Side-chain swaps in a minibinder against a DUF4242 domain-containing protein

The surface that the binder covered on this Pseudomonadota DUF4242 domain-containing protein ran from the edge of a sheet, across loops rich in nonpolar residues, to a helix bearing glutamates and a lysine. Every structure and binding effect described here was predicted by computation, and none was measured.

Target: MKRFVIERNLPGVQNLAPGELREAAAKSNASIAKLGGKVTWEHSYVVQDKTFCIYIADSAESVMKHAQDSGFPANKVTEVRTVIEPMTAV

Starting binder, 83 residues: SPEAEREAILRELREAEGEPSELVREMAELIRRAVRVASPGEIEELIEAFRRFLHERYPDLDASSIDGAAQLLRIRARVLRAQ

This is the structural model for those sequences.
Amino acid sequence: MKRFVIERNLPGVQNLAPGELREAAAKSNASIAKLGGKVTWEHSYVVQDKTFCIYIADSAESVMKHAQDSGFPANKVTEVRTVIEPMTAV
Amino acid sequence: SPEAEREAILRELREAEGEPSELVREMAELIRRAVRVASPGEIEELIEAFRRFLHERYPDLDASSIDGAAQLLRIRARVLRAQ
């Protein structure tokens, strides 16, 4: 399993109300449930007109299948090579 | 009437101006009115009309961004209908 950063162009996404965010999450979760454990959603960062979504998946192909099924675009899918953090310096 | 309100919404869409995110916000407000008088199928037709409008007005905006905008509007319609 690999980690991916998915960039999604979603004009106006920064303006979703909490109930709309819940519905978006529910739609994503329903899509993931169909994919037989091939994708896991960790979290997403919502910024102006875009999201950065962090997924664990067996392949970029599975990430794209999830995007197609959920209707949320996947404009750029980048495989994470490694993670660094403050403790990495120790 | 449902038909008259839908036609008024389509006219407002054709007259709208602004950045794509501002137009999505305006369309989201129009959807608030539309869900009171239109079926889910009619709401989808309005969203498809908005997609075509964005493509016509912003020919350089990529198709996936337009699809993303449409998906946000579908989410709004679903939330409003459940209230």

The binder relied mainly on its fourth helix. Its Asp62, Ser64 and Ser65 hydrogen-bonded to the target's asparagines, Leu72 and Ile75 supplied nonpolar packing, and Arg76 and Arg78 paired with target Glu20 and Glu23. All swaps were made in the binder, and each mutant was compared with the template, meaning the best design up to that point.

Mutant 1. Ala69Thr increased predicted affinity greatly and entered the template. Alanine had rested on target Pro11, whereas threonine only grazed Leu10 and Pro11. The gain may have come from a shift nearby: binder Ser65 now hydrogen-bonded to the target's Asn9 backbone and Asn75, while binder Ser64 left Asn75 to lie against target Pro73.

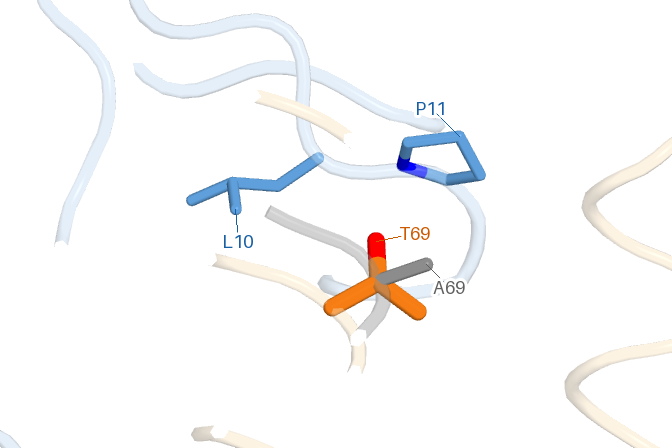
Ala69Thr beside target Leu10 and Pro11, with the old side chain gray, the new one orange and target residues blue. Only one of the repeated predictions is pictured each time, with dashes for its possible hydrogen bonds; only those that persist from model to model count as bonds in the text.

Mutant 2. Arg25Asp left predicted affinity about level and was set aside. On helix 2, arginine had brushed target Gln14 and Asn15, and aspartate formed a hydrogen bond to Asn15. A polar bond at the rim may gain little over bonding to water.

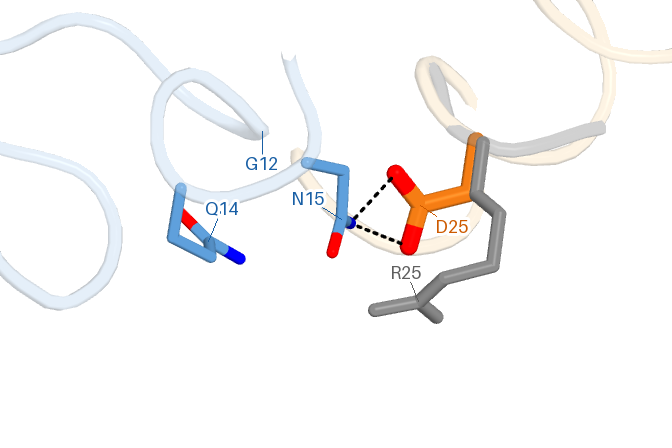
Arg25Asp with target Gly12, Gln14 and Asn15.

Mutant 3. With Arg25His and Ile75Lys, the modelled interface deteriorated severely, and no reliable bound structure emerged. Arg25 had been marginal, but Ile75 had lain against target Glu20, Glu23 and Ala24. Despite the nearby acids, burying a charge in place of this compact nonpolar group was the likelier problem, although the swaps were not separated.

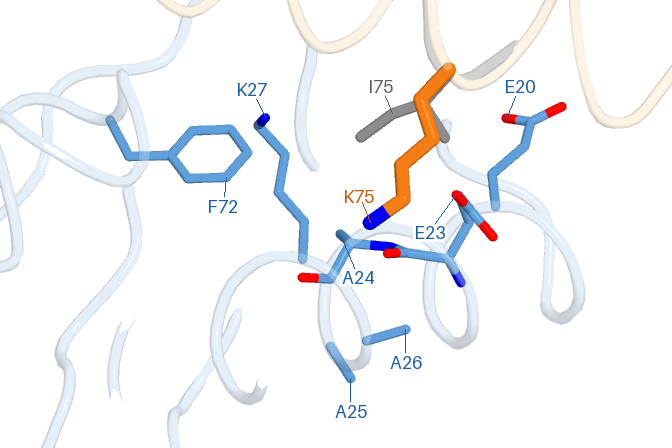
Ile75Lys, laid onto the earlier design's pose, with target Glu20, Glu23, Ala24, Lys27 and Phe72 among the residues drawn.

Mutant 4. The pair Ser64Thr and Gln71Ile was predicted to bind better, and both were kept. Thr64 retained serine's contact with target Pro73. Glutamine had only skimmed the target, whereas Ile71 settled against its Lys27, Gly71 and Phe72. An aromatic ring and a lysine's hydrocarbon stem plausibly suit isoleucine, but either swap could have contributed.

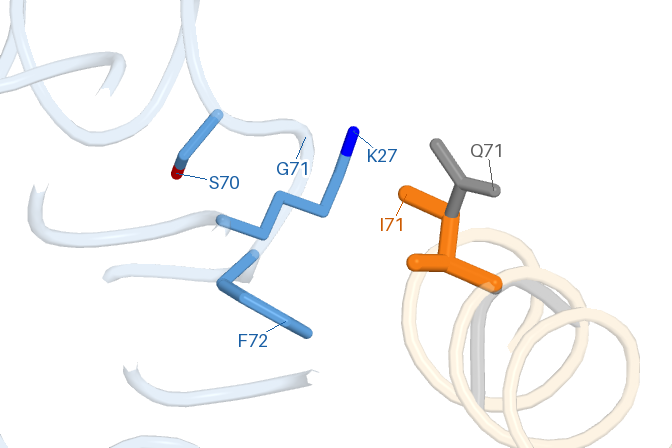
Gln71Ile with target Lys27, Ser70, Gly71 and Phe72.

Mutant 5. Predicted affinity fell steeply with Ser21Leu and Val79Tyr. Leucine pressed on target Pro11 and Asp49, which serine had scarcely reached, and binder Pro20 lost its contact with Pro11. Tyrosine kept valine's contacts with target Gly19 and Glu20 but lost Glu23. Extra bulk at either site may have disturbed the fit.

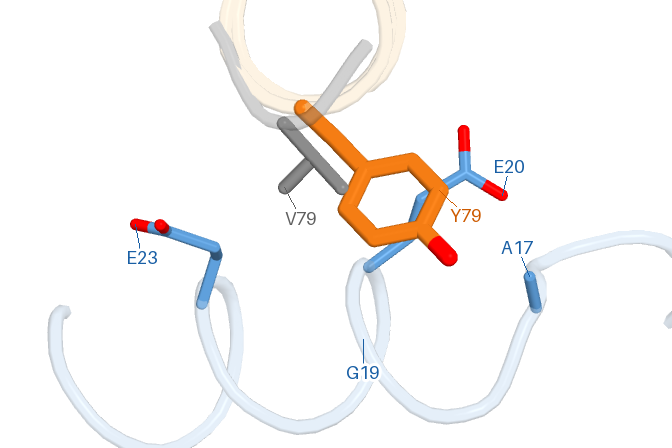
Val79Tyr with target Ala17, Gly19, Glu20 and Glu23.

Mutant 6. Glu45Arg made no appreciable difference to the modelled interface and was not retained. Neither side chain at this helix 3 position made lasting contact with the target, which probably explains why reversing the charge mattered so little.

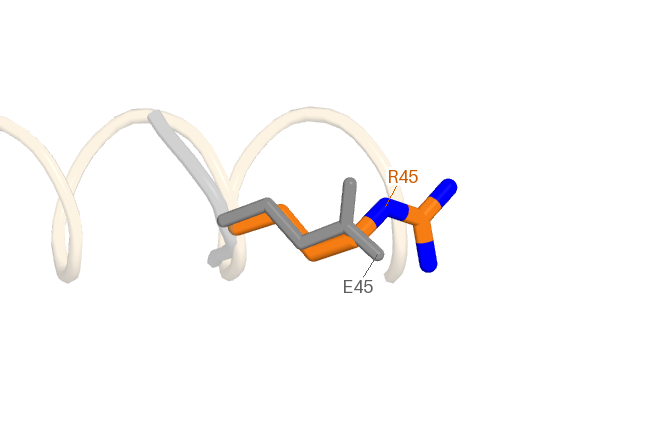
Glu45Arg, with no target residue near enough to be drawn.

Mutant 7. Leu72Phe decreased predicted affinity. Leucine had nestled among target Leu10, Val13, Leu16 and Phe72, and the ring exchanged Val13 for Ala24. Binder Ile71 also lost target Phe72, and binder Val79 lost Gly19 and Glu23. The larger, flat side chain may have levered its neighbours away from the target.

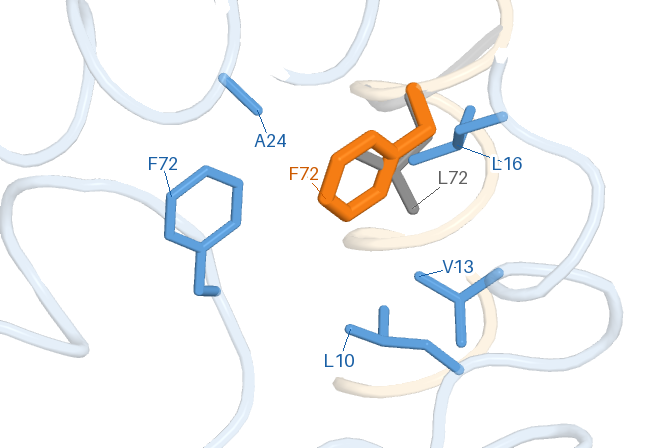
Leu72Phe with target Leu10, Val13, Leu16, Ala24 and Phe72.

Mutant 8. The combination of Val24Thr and Arg78Tyr was predicted to bind far worse, with no dependable docked arrangement. Valine had rested on target Pro11, and arginine had formed a salt bridge with target Glu23. One swap made a nonpolar contact more polar and the other removed a complementary charge, so either could have been responsible.

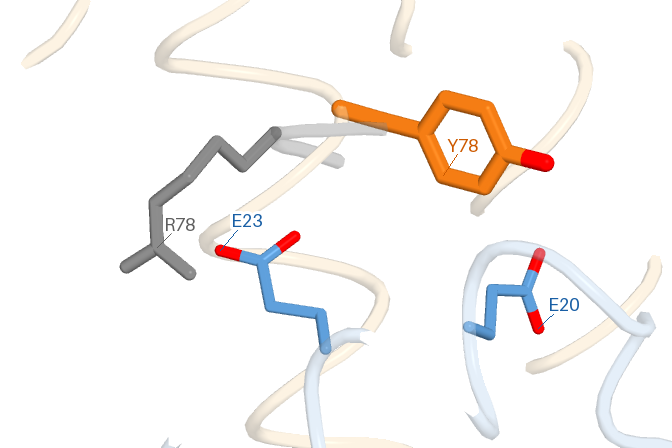
Arg78Tyr, laid onto the earlier design's pose, with target Glu20 and Glu23.

Mutant 9. With Phe53Leu the modelled interface improved, and the template took up the swap. Neither residue at this helix 3 position touched the target steadily, while binder Leu72 lost target Val13 and binder Val79 lost Gly19. These contacts did not explain the gain, which might have reflected packing within the binder.

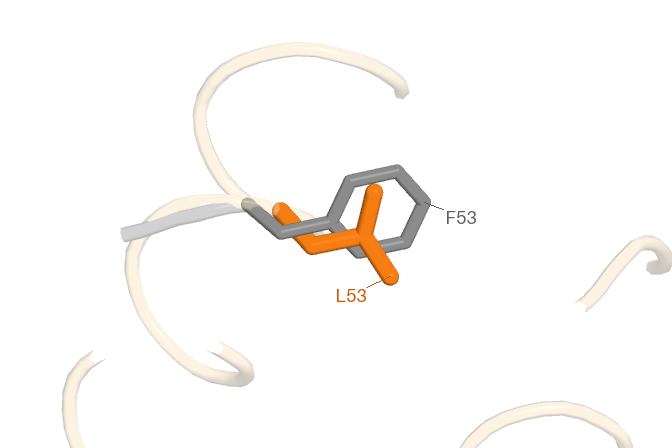
Phe53Leu, with no target residue within drawing distance.

Mutant 10. Ser65Gln caused a large decrease in predicted affinity and left the binding position uncertain. Serine had fitted against target Asn9, hydrogen-bonding to its backbone and to target Asn75. Glutamine can also form hydrogen bonds, but it was probably too long for this close approach.

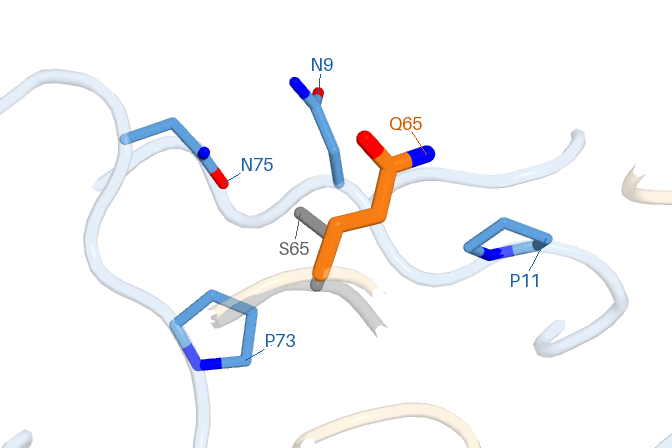
Ser65Gln with target Asn9, Pro11, Pro73 and Asn75.

Mutant 11. Ser21Arg with Ile75Leu was predicted to bind much worse. Arginine gained a salt bridge to target Asp49, which serine had only brushed, while leucine kept isoleucine's contacts with target Glu23 and Ala24 but lost Glu20. Crowding at binder position 21 or altered branching at 75 may have outweighed the new charge pair.

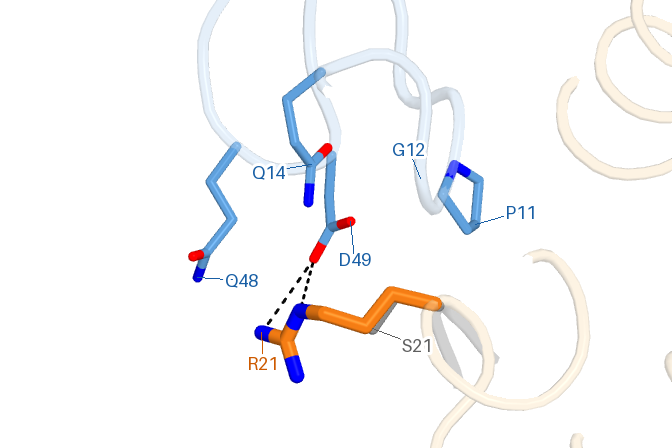
Ser21Arg with target Pro11, Gly12, Gln14, Gln48 and Asp49.

Mutant 12. Predicted affinity increased with Ala28Arg and Ala63Ser, and both joined the template. Neither alanine had made steady contact with the target, nor did Ser63. Arg28 reached from helix 2 to lie on target Asn15, hydrogen-bond to its backbone and form a salt bridge with target Glu20. This made arginine the more plausible contributor, though it was never introduced alone.

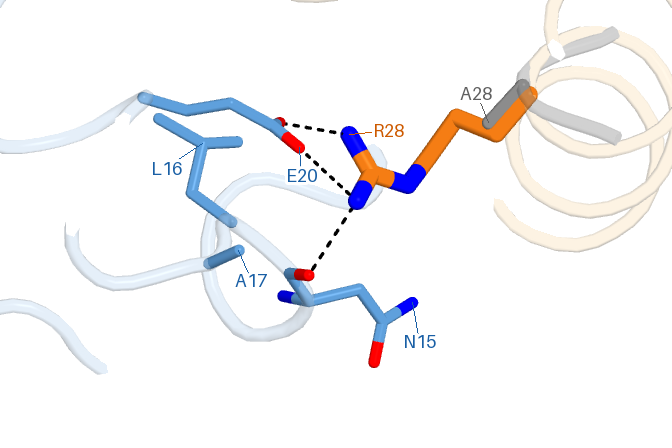
Ala28Arg with target Asn15, Leu16, Ala17 and Glu20.

Mutant 13. The modelled interface deteriorated sharply with Ser65Asp and Arg76Gln. Aspartate still hydrogen-bonded to target Asn9 and Asn75, but serine's bond to the Asn9 backbone disappeared, as did binder Asp62's bond to Asn75. Glutamine stayed against target Glu20 without arginine's salt bridge. Either loss could have mattered, and both swaps made the binder more negative beside a partly acidic surface.

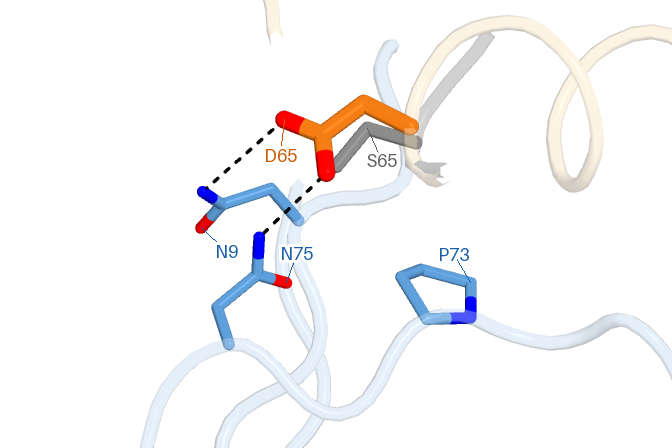
Ser65Asp with target Asn9, Pro73 and Asn75.

Mutant 14. Asp67Asn was predicted to bind about as well as the template, which stayed unchanged. Both residues at this helix 4 position only grazed target Gly71, so the charge apparently had little part in the interface.

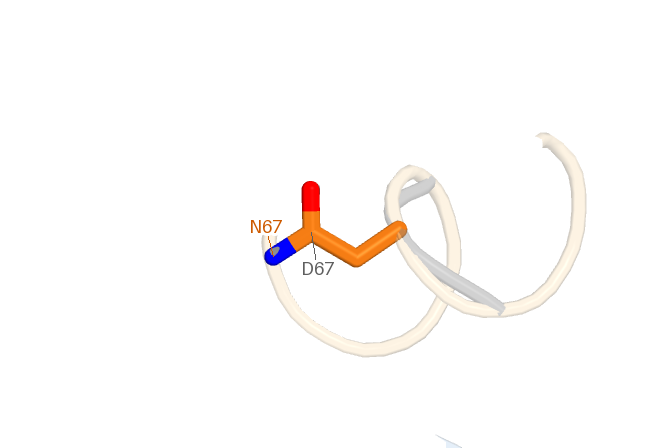
Asp67Asn, with no target residue close enough to show.

Mutant 15. Together, Asp62Ala and Ala70Val had little effect on predicted affinity and were not kept. Alanine gave up the loop aspartate's hydrogen bond to target Asn75, and binder position 70 made no steady contact before or after. That bond seemed dispensable, unless the valine compensated for it.

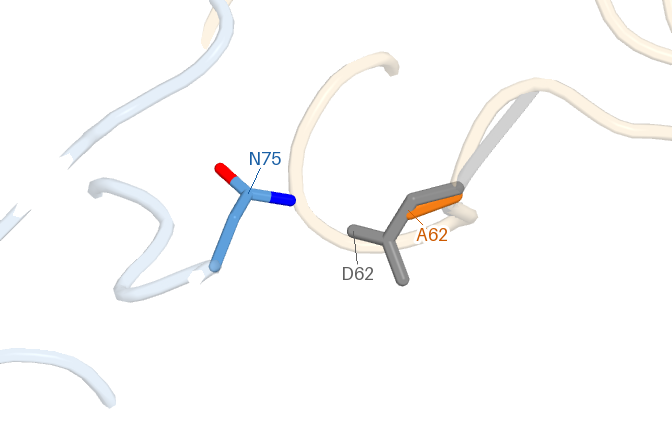
Asp62Ala with target Asn75.

Mutant 16. Arg25Ser and Gly68Leu lowered predicted affinity drastically, and no trustworthy complex was obtained. Arg25 had only brushed target Asn15, while Gly68 had faced target Leu10, Gly71, Phe72 and Pro73 with light contact. Leucine probably found no room there. Position 25 had tolerated aspartate, which made it the weaker suspect without clearing it.

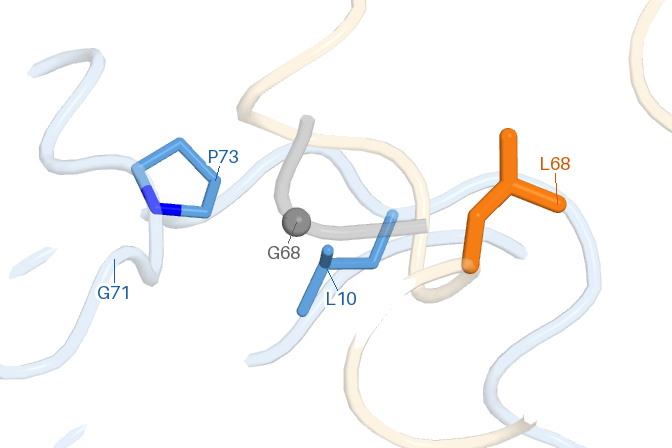
Gly68Leu, laid onto the earlier design's pose, with target Leu10, Gly71 and Pro73.

Mutant 17. Arg28His was predicted to bind worse. Histidine still lay on target Asn15 but lost both the hydrogen bond to its backbone and the salt bridge to target Glu20. This single swap supported the inference that arginine's reach and charge were useful here.

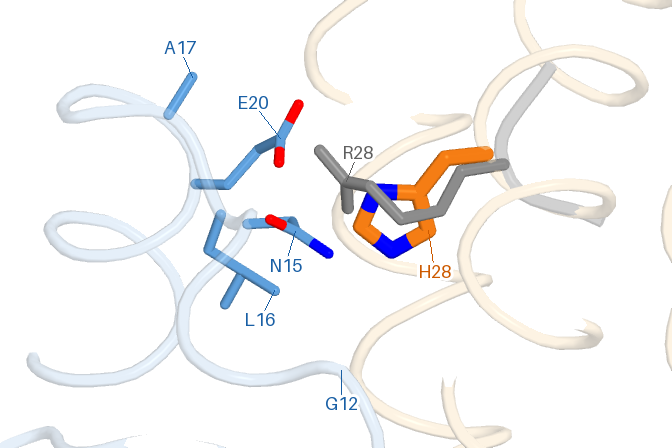
Arg28His with target Gly12, Asn15, Leu16, Ala17 and Glu20.

The best design overall was mutant 12, which carried Ala28Arg, Phe53Leu, Ala63Ser, Ser64Thr, Ala69Thr and Gln71Ile. It was predicted to bind far better than the starting binder, and its interface was modelled with confidence.

Final binder: SPEAEREAILRELREAEGEPSELVREMRELIRRAVRVASPGEIEELIEAFRRLLHERYPDLDSTSIDGTAILLRIRARVLRAQ

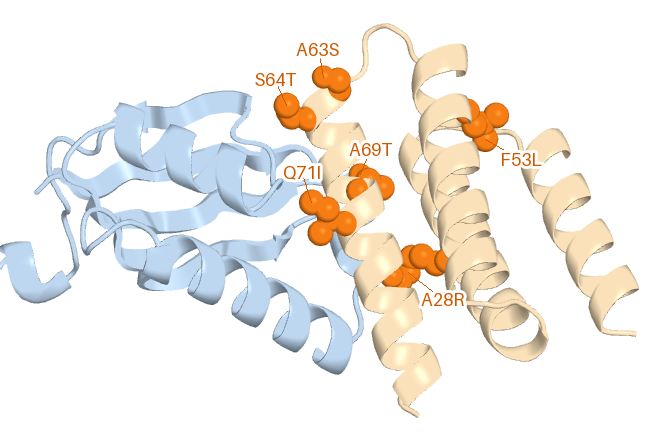
The whole final complex, with the target pale blue, the binder pale orange and side chains that differ from the start as orange spheres.

For this target, the predictions favored a closely fitted aliphatic centre on binder helix 4: Leu72 against target Leu10, Leu16 and Phe72, flanked by Ile71 and Ile75, with Val79 beyond. Near the target's sheet they favored small hydroxyl side chains, with binder Ser65 bonding to Asn9 and Asn75 and binder Thr64 resting on Pro73. Threonine was also preferred to alanine at binder position 69. The target's acidic helix was matched by arginines, at binder positions 28 and 76 for Glu20 and at 78 for Glu23, while binder Pro20 and Val24 gave nonpolar cover to target Pro11.

The predictions argued most directly against phenylalanine at binder position 72, glutamine at 65 and histidine at 28. Paired swaps, whose effects were less certain, also warned against adding bulk at 21, 68 or 79, replacing Ile75, making 24 polar or 65 acidic, and removing the arginine at 76 or 78. Added contacts alone were a poor guide, since a new hydrogen bond or salt bridge did not always bring a predicted gain.